Side-chain changes in a nanobody against the repressor SdpR

The target is the transcriptional repressor SdpR from Clostridia, possibly a single domain of it: MDLMQVIKALADETRIRMINILRGGDLCVCELETILNINQSNASRHLVKLTNADILKFYKVAKYVYYKINQDALSEFPFLKDIIEKETAKLKMCLADNERLAKYRNSGLSCDDLKVGKSCFK

The starting binder is a nanobody (VHH): QLQLVESGGGLVQAGGSLRLSCTASGSTNYAGWFRQGPGKEREFVASISGSGGYTYYADSVKGRFTISRDNAKNTLYLQMNSLKSEDTAVYYCAARGSRASGSGKEHWGKGTRVTVSS

Predicted starting complex, target first:
Amino acid sequence: MDLMQVIKALADETRIRMINILRGGDLCVCELETILNINQSNASRHLVKLTNADILKFYKVAKYVYYKINQDALSEFPFLKDIIEKETAKLKMCLADNERLAKYRNSGLSCDDLKVGKSCFK
Amino acid sequence: QLQLVESGGGLVQAGGSLRLSCTASGSTNYAGWFRQGPGKEREFVASISGSGGYTYYADSVKGRFTISRDNAKNTLYLQMNSLKSEDTAVYYCAARGSRASGSGKEHWGKGTRVTVSS
């Protein structure tokens, strides 16, 4: 894992927002798009950058791809752990995303619901 | 599949404390507490990461409530201090299993009632 690659991957508002909401647990791409209010191509581009830097990992369950924080990266780079667990929580944009994540979880919706166009944000 | 059972609710006077527990039938990832007061919609209270390393609280409970977990017991806790009458609600725990299954659906307990008398 390359320090400069990690630093460059963190230098973007959208990628910081992704890391912030993934801090608590794994999310599918549809959930990331819906919570962050970004489109699929935008989400995919940023997820590739975070994955290439080894900050995120992904896995497939049925037809959905889930993303998760790579815990090995946090062990290798203690500053990354501080950013993800402490510093993102202070950002106004990430506080707003945390509220959206809580609302989404309260809705009982899932990736299947999001795929057919259901939403708890309107 | 994943089952969640809350316990520890009861009647308590304002200013008092109460600890809720939520026992899961298996390993969980992201988990949290929600509540529904009389005549109100269900609202978020607190959440905790799978490892326990990150917690997040609704503004109305910050500084008074503490969420924690014991993964060896598959148990989630909510320590409630400095209770107020507005904390009166049915408290629900919710979680996803450690392994995502299909669409990643949230599982909910049946709730435990907390009444705070003034």

Residues are numbered sequentially along each chain, not by an antibody scheme. All structures here are computed, as is every verdict on whether a mutation strengthens, weakens or maintains binding; none is measured.

The site on SdpR combines a helix end and loop around R23 to D26, the nearby helical E31, strands carrying Y59, V61 and Y66, and a helix and loop running from N98 to D112. In the starting design, the binder's framework residues F34, R42, F44 and W108 meet that last helix at A102, R105 and N106. Y30, in the first binding loop (CDR1), also reaches target R105, while Y54 and Y56 in the CDR2 region rest on target R23 and N98. CDR3 forms salt bridges with target E31 and R105 and hydrogen bonds from its backbone to target Y66. Each variant is made from the best design so far, called the incumbent, and compared with it.

Variant 1. G102P/E106Y changes two CDR3 residues: G102, whose backbone hydrogen-bonds to target Y66, and E106, which forms a salt bridge with target R105. The variant is predicted to bind far worse, and the pair is dropped. No reliable bound structure emerges. Proline restricts the backbone and lacks an amide hydrogen, while tyrosine removes a negative charge, so either mutation could be responsible.

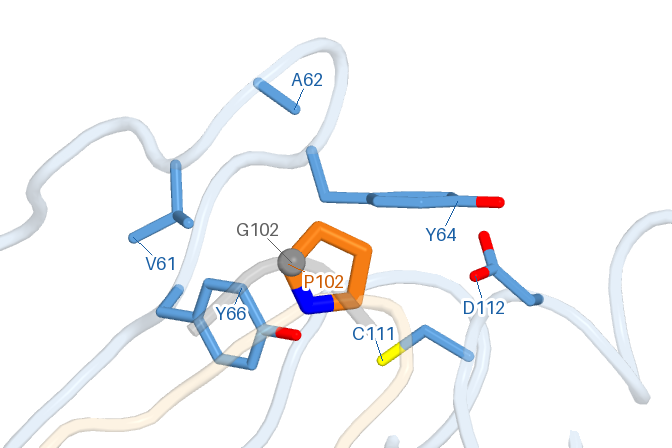
G102P, with the old residue in gray, the new one in orange, and target residues including V61, Y64 and Y66 in blue. Here and below, any dashes link polar atoms that lie close in one sampled model; some don't hold up in repeat predictions, and the text doesn't count them.

Variant 2. K105S shortens a CDR3 lysine that only grazes target S110. Predicted binding is far worse, with no dependable placement of the nanobody, and the lysine stays. So faint a contact does not explain the loss; the lysine may help to shape its own loop.

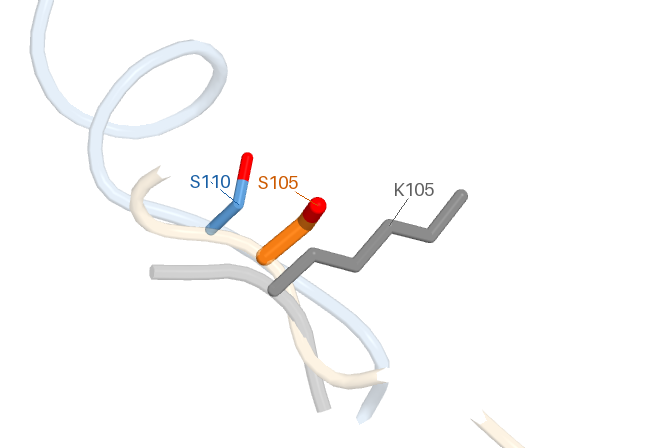
The binder's K105S mutation beside target S110.

Variant 3. Y54S/S103D alters both CDR2 and CDR3. Binder Y54 lies against target R23 and hydrogen-bonds to it. Binder S103 hydrogen-bonds to target Y66, S110 and the backbone of C111, and rests against C111 and D112. This pair is predicted to bind far worse and is set aside. The modelled complex is too uncertain to read, but losing the aromatic ring could matter, as could placing a carboxylate near target D112.

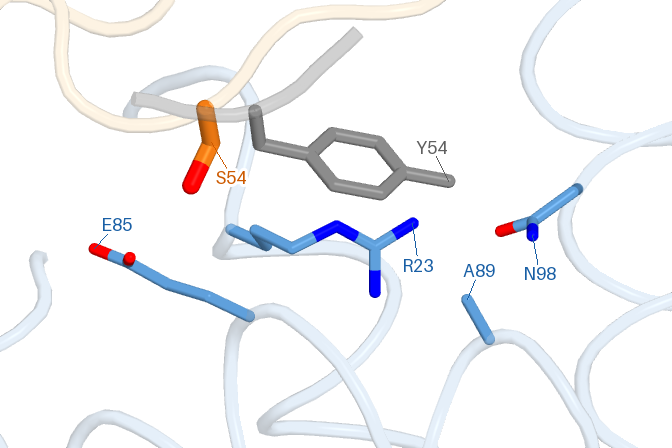
Y54S in the binder, with target R23, E85, A89 and N98.

Variant 4. Y54S alone removes the ring and the phenolic hydroxyl that meet target R23. Again the prediction is far worse binding, without a trustworthy bound structure, so Y54 remains. Serine has a hydroxyl too, but probably lacks the reach and the flat surface to lie along an arginine. Since this mutation is enough to cause a large loss, variant 3 says little about S103D itself.

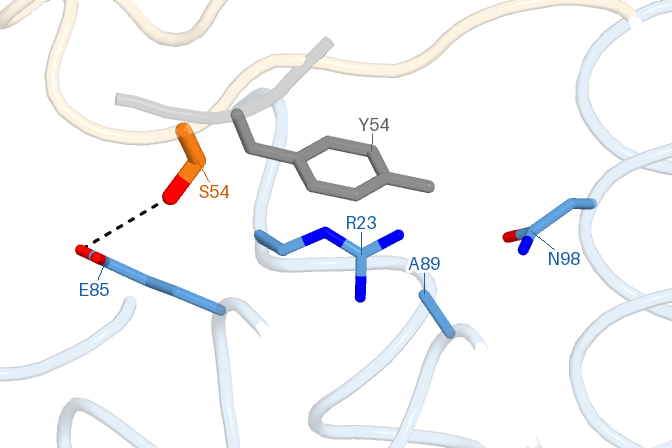
The single mutation Y54S, shown with target R23, E85, A89 and N98.

Variant 5. Y30V puts a small branched side chain in place of the CDR1 tyrosine that lies against target G24, G25, L101 and R105. It is predicted to bind worse and is not kept. Its contacts cannot be assigned with confidence. Valine is plausibly too short to span the gap between the target's glycines and the helix bearing R105.

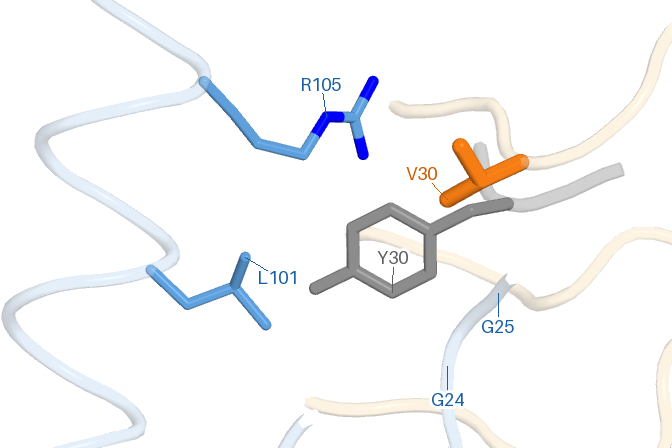
Y30V among target G24, G25, L101 and R105.

Variant 6. A100L enlarges a CDR3 alanine that sits against target Y66. The variant is predicted to bind better and becomes the incumbent. Leucine meets the same tyrosine, and its larger nonpolar side chain probably covers more of the strand surface. The gain comes even though binder R96 now lies close to target R105, another positive charge.

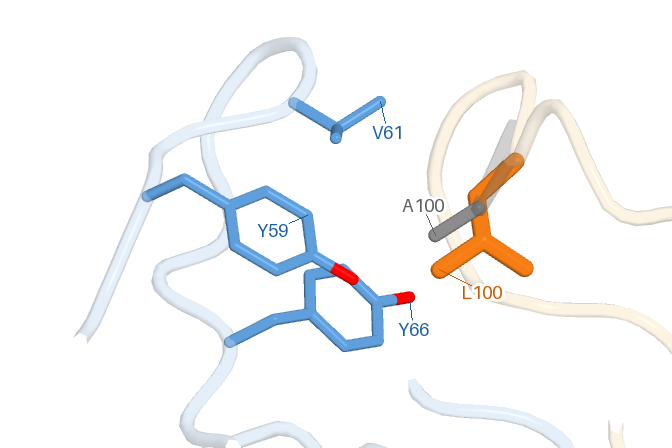
A100L beside target Y59, V61 and Y66.

Variant 7. Y54I/G102M replaces the binder tyrosine resting on target R23 and the glycine whose backbone bonds to target Y66. Binding is predicted to be far worse than for the A100L incumbent, which stands. The nanobody finds no convincing position on the target. Together with Y54S, this suggests that an aliphatic side chain is a poor stand-in for the ring at 54, although the methionine's share is unknown.

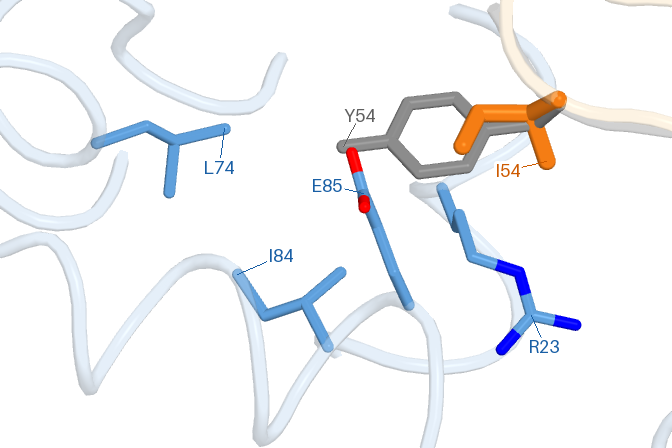
Y54I laid onto the earlier design's pose, with target R23, L74, I84 and E85.

Variant 8. Y54S/E106Y takes away the binder's ring at target R23 and its salt bridge to target R105. The combination is predicted to bind far worse and is discarded, with no reliable complex to inspect. Y54S was damaging alone and could account for the whole effect. E106Y has appeared here and in variant 1 only with a partner, so it cannot be judged separately.

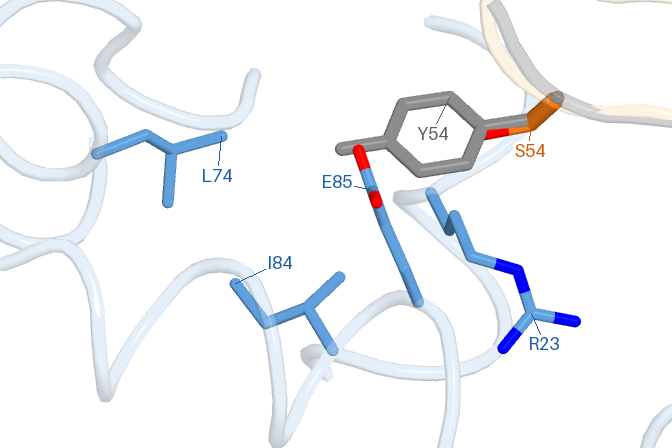
Y54S superimposed on the earlier design's pose, with target R23, L74, I84 and E85.

Variant 9. S101L adds nonpolar bulk to a CDR3 serine that just brushes target V61. The computed result is far worse binding, and serine is retained. A leucine beside a valine looks like a natural hydrophobic match, yet no well-defined complex results. The loop may need a small or polar residue here to settle against the strands.

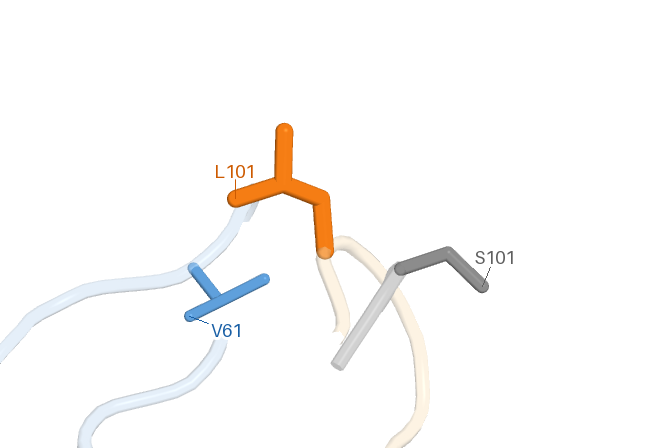
The binder's S101L mutation next to target V61.

Variant 10. Y56H/G104A changes a binder tyrosine lying on target N98 and a CDR3 glycine whose backbone hydrogen-bonds to target Y66. The variant is predicted to bind far worse, and neither mutation is kept. H56 still rests on target N98, but A104 only skims target Y66 and L109 to C111. The backbone bonds from binder G102 and S103 to target Y66 disappear, as does the one from S103 to target C111. These losses point toward the added methyl group disturbing CDR3, though a cost from histidine cannot be excluded.

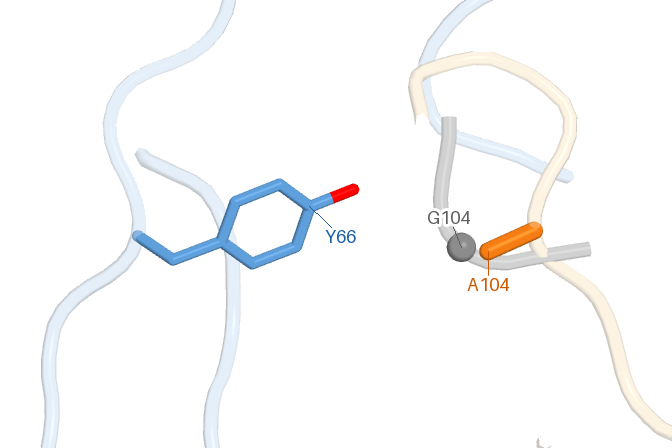
G104A in the binder, with target Y66.

Variant 11. S101F places an aromatic ring where the binder's serine makes light contact with target V61. Far worse binding is predicted, leaving the incumbent unchanged. Phenylalanine makes no more of V61 than serine does. Meanwhile binder L100 and G102 lose their hold on target Y66, and binder S103 loses its backbone bond to target C111. Bulk at 101 seems to displace the surrounding loop, which would also fit the leucine result.

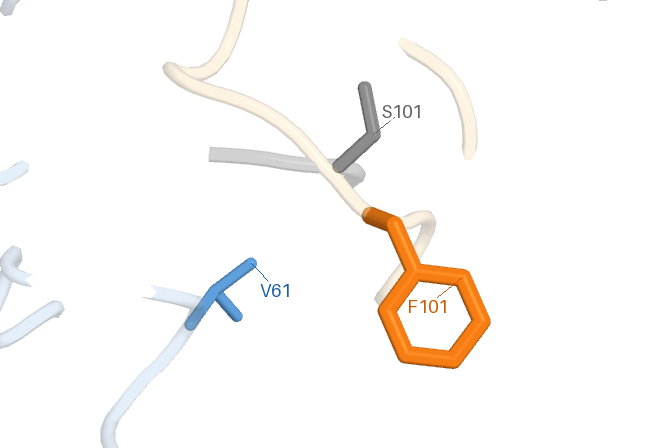
The binder's S101F mutation next to target V61.

Variant 12. Y30W exchanges the CDR1 tyrosine, which in the incumbent contacts target G24 and R105, for tryptophan. This variant is predicted to bind far better, and the incumbent now carries Y30W/A100L. W30 lies against target R105 and picks up no new partner, so the contacts alone do not explain the size of the gain. A broad, electron-rich indole generally pairs well with arginine, which could explain why tryptophan ranks above tyrosine here, and tyrosine above valine.

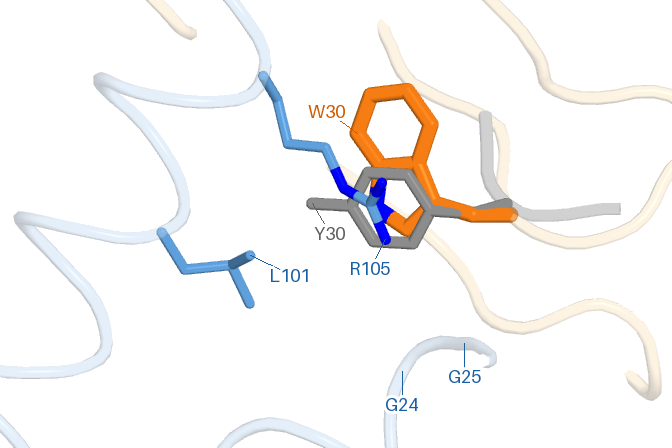
Y30W among target G24, G25, L101 and R105.

Variant 13. G102Y/E106D gives a large side chain to the binder glycine whose backbone bonds to target Y66, and shortens the glutamate that lies against target R105 in a salt bridge. The pair is predicted to bind better, and both mutations join the incumbent. Y102 sits against target V61 and Y66 and hydrogen-bonds to the latter, while D106 has no lasting contact with the target. The rest of the interface adjusts: binder N29, Y54 and R99 gain contact with target D26, G24 and Y59, respectively, whereas binder L100 leaves target Y59 and Y66, and binder S103 leaves target Y64. The new ring may more than repay the lost salt bridge, but neither mutation is tested alone, so the credit belongs to the pair.

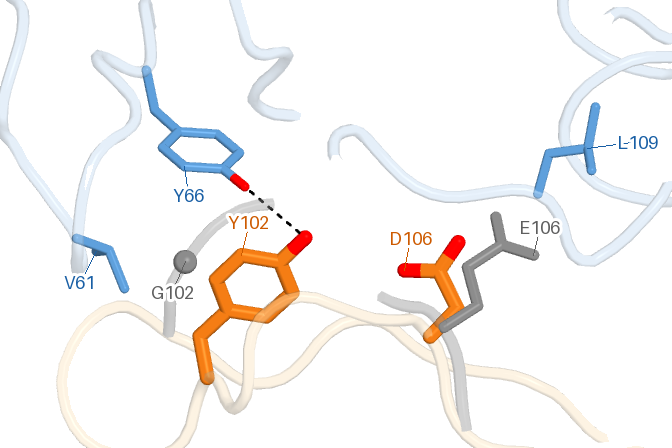
G102Y/E106D, with the old binder laid onto the new pose beside target V61, Y66 and L109.

Variant 14. S47E introduces an acid at the start of CDR2, where serine has only a glancing contact with target R105. Predicted binding is far worse, so S47 stays. The glutamate does form a salt bridge with R105, and the contacts offer no explanation for the loss. One possibility is that fitting a larger, charged group into this spot and stripping away its water costs more than the ion pair returns.

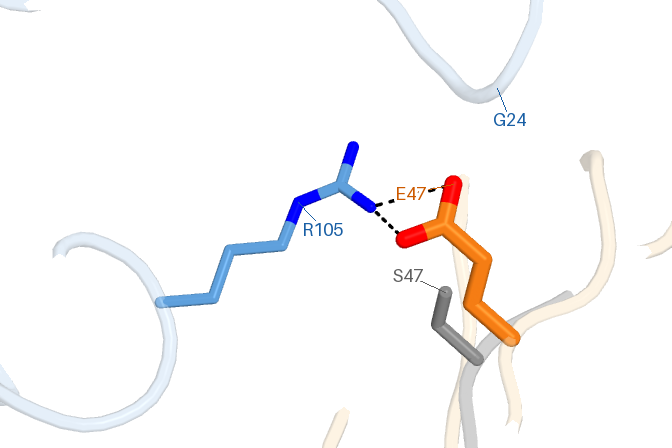
S47E in the binder, with target G24 and R105.

Variant 15. S49H swaps a CDR2 serine resting on target G24 for histidine. The variant is predicted to bind about as well as the incumbent, which is retained. Histidine touches the same glycine and adds no other partner. The position appears to have room for a ring without profiting from this one.

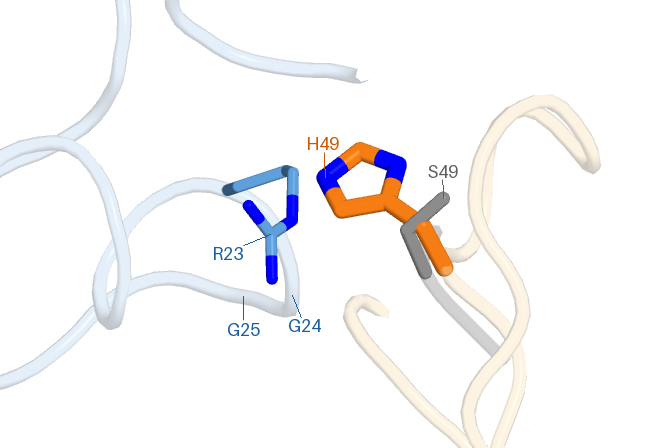
S49H beside target R23, G24 and G25.

Variant 16. N29H replaces a CDR1 asparagine that lies against target D26 and hydrogen-bonds to both its side chain and its backbone. It is predicted to bind worse and is passed over. Histidine only grazes target D26 and Y59, and binder Y54 loses contact with target G24. Although histidine can form hydrogen bonds, its ring probably cannot reproduce the geometry of the compact amide.

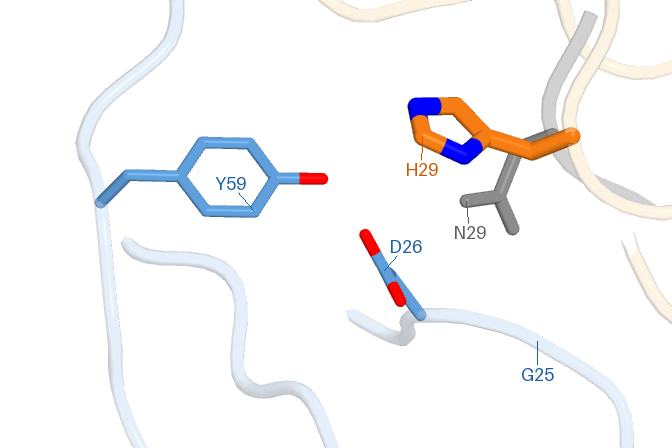
N29H beside target G25, D26 and Y59.

Variant 17. Y102F removes the hydroxyl from the CDR3 tyrosine that covers target V61 and Y66 and hydrogen-bonds to Y66. Predicted binding is essentially unchanged, and the incumbent keeps its tyrosine. Phenylalanine lies against both target residues without the hydrogen bond. This clean comparison suggests that whatever Y102 contributes comes mainly from its ring.

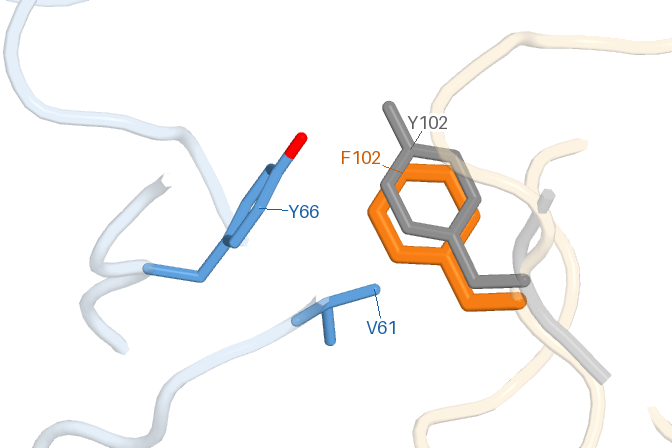
Y102F against target V61 and Y66.

Variant 18. R96W puts tryptophan in place of the CDR3 arginine that forms a salt bridge with target E31 and a hydrogen bond to the backbone of target D26. The variant is predicted to bind far worse, and R96 is kept. No credible bound arrangement is found. This acidic part of the target probably calls for a long, positively charged hydrogen-bond donor, a role that a rigid, neutral indole cannot fill.

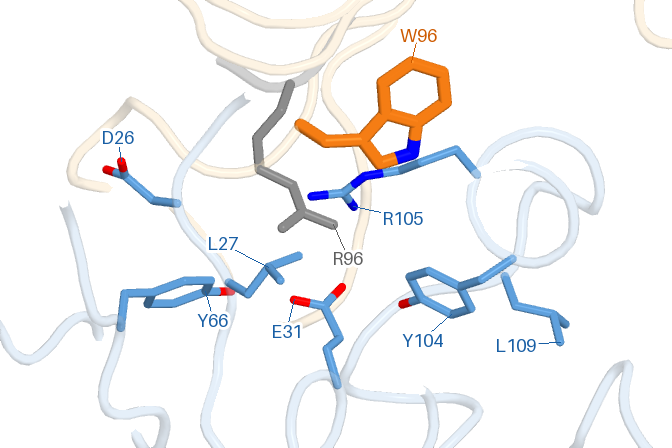
R96W, with target residues including D26, L27, E31 and R105.

Variant 19. G104F adds a ring to a CDR3 glycine that, in the incumbent, only brushes target S110. The prediction is far worse binding, and the incumbent holds. F104 reaches target V61 and A62, but binder Y102 loses both its packing and its hydrogen bond with target Y66, and binder Y54 parts from target G24. As in the variant containing G104A, a side chain here goes with lost contacts at Y66, suggesting that the loop depends on glycine's small size or backbone freedom.

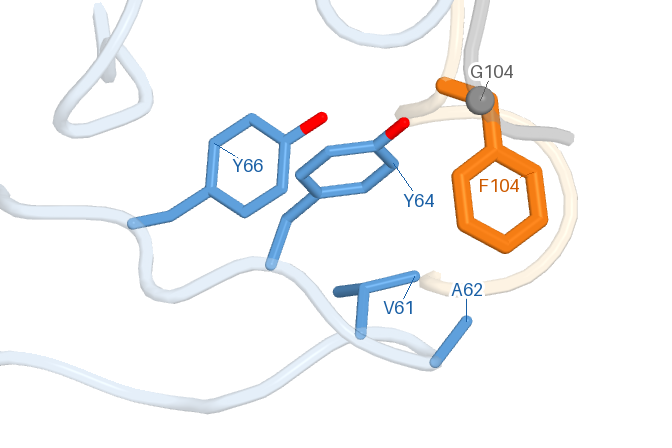
G104F, with target V61, A62, Y64 and Y66.

The best design overall is variant 13, which carries Y30W/A100L/G102Y/E106D and is predicted to bind far better than the starting nanobody. Its interface is modelled with confidence.

Its sequence is: QLQLVESGGGLVQAGGSLRLSCTASGSTNWAGWFRQGPGKEREFVASISGSGGYTYYADSVKGRFTISRDNAKNTLYLQMNSLKSEDTAVYYCAARGSRLSYSGKDHWGKGTRVTVSS

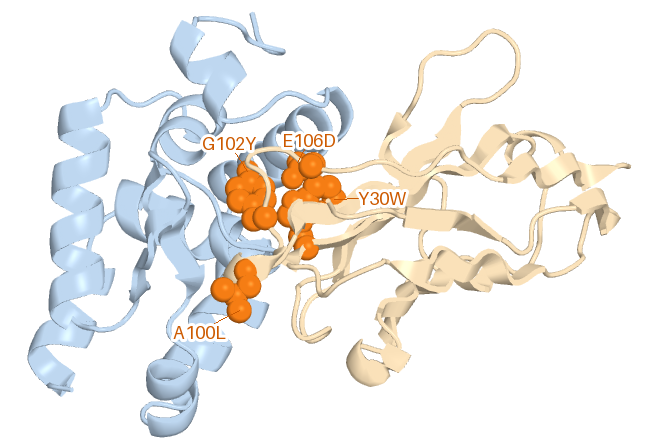
The whole final complex, with the target in pale blue, the binder in pale orange, and the side chains that differ from the start as orange spheres.

Against SdpR, the predictions favor aromatic side chains at particular binder positions: tryptophan at 30 against target R105, tyrosine at 54 against target R23, and tyrosine or phenylalanine at 102 over target V61 and Y66. At the target's acidic patch they favor well-matched polar groups, with asparagine at 29 for D26 and arginine at 96 for E31. Leucine is preferred to alanine at binder position 100, although its contact with target Y66 does not persist in the final design. Aspartate at 106 is acceptable alongside Y102, even without a salt bridge. Binder F34, R42, F44, Y56 and W108 line the target helix from N98 to N106, but none is varied alone, so their individual needs remain open.

The predictions argue against trading the binder's rings at 30 and 54 for small side chains, adding bulk at S101 or G104, cutting K105 back to serine, or placing glutamate at 47. Several of those residues hardly meet the target, so a light contact is no sign that a position is free to change. A new salt bridge or hydrophobic contact is likewise no guarantee of better predicted binding, and the favored designs all keep CDR3 seated against target Y66.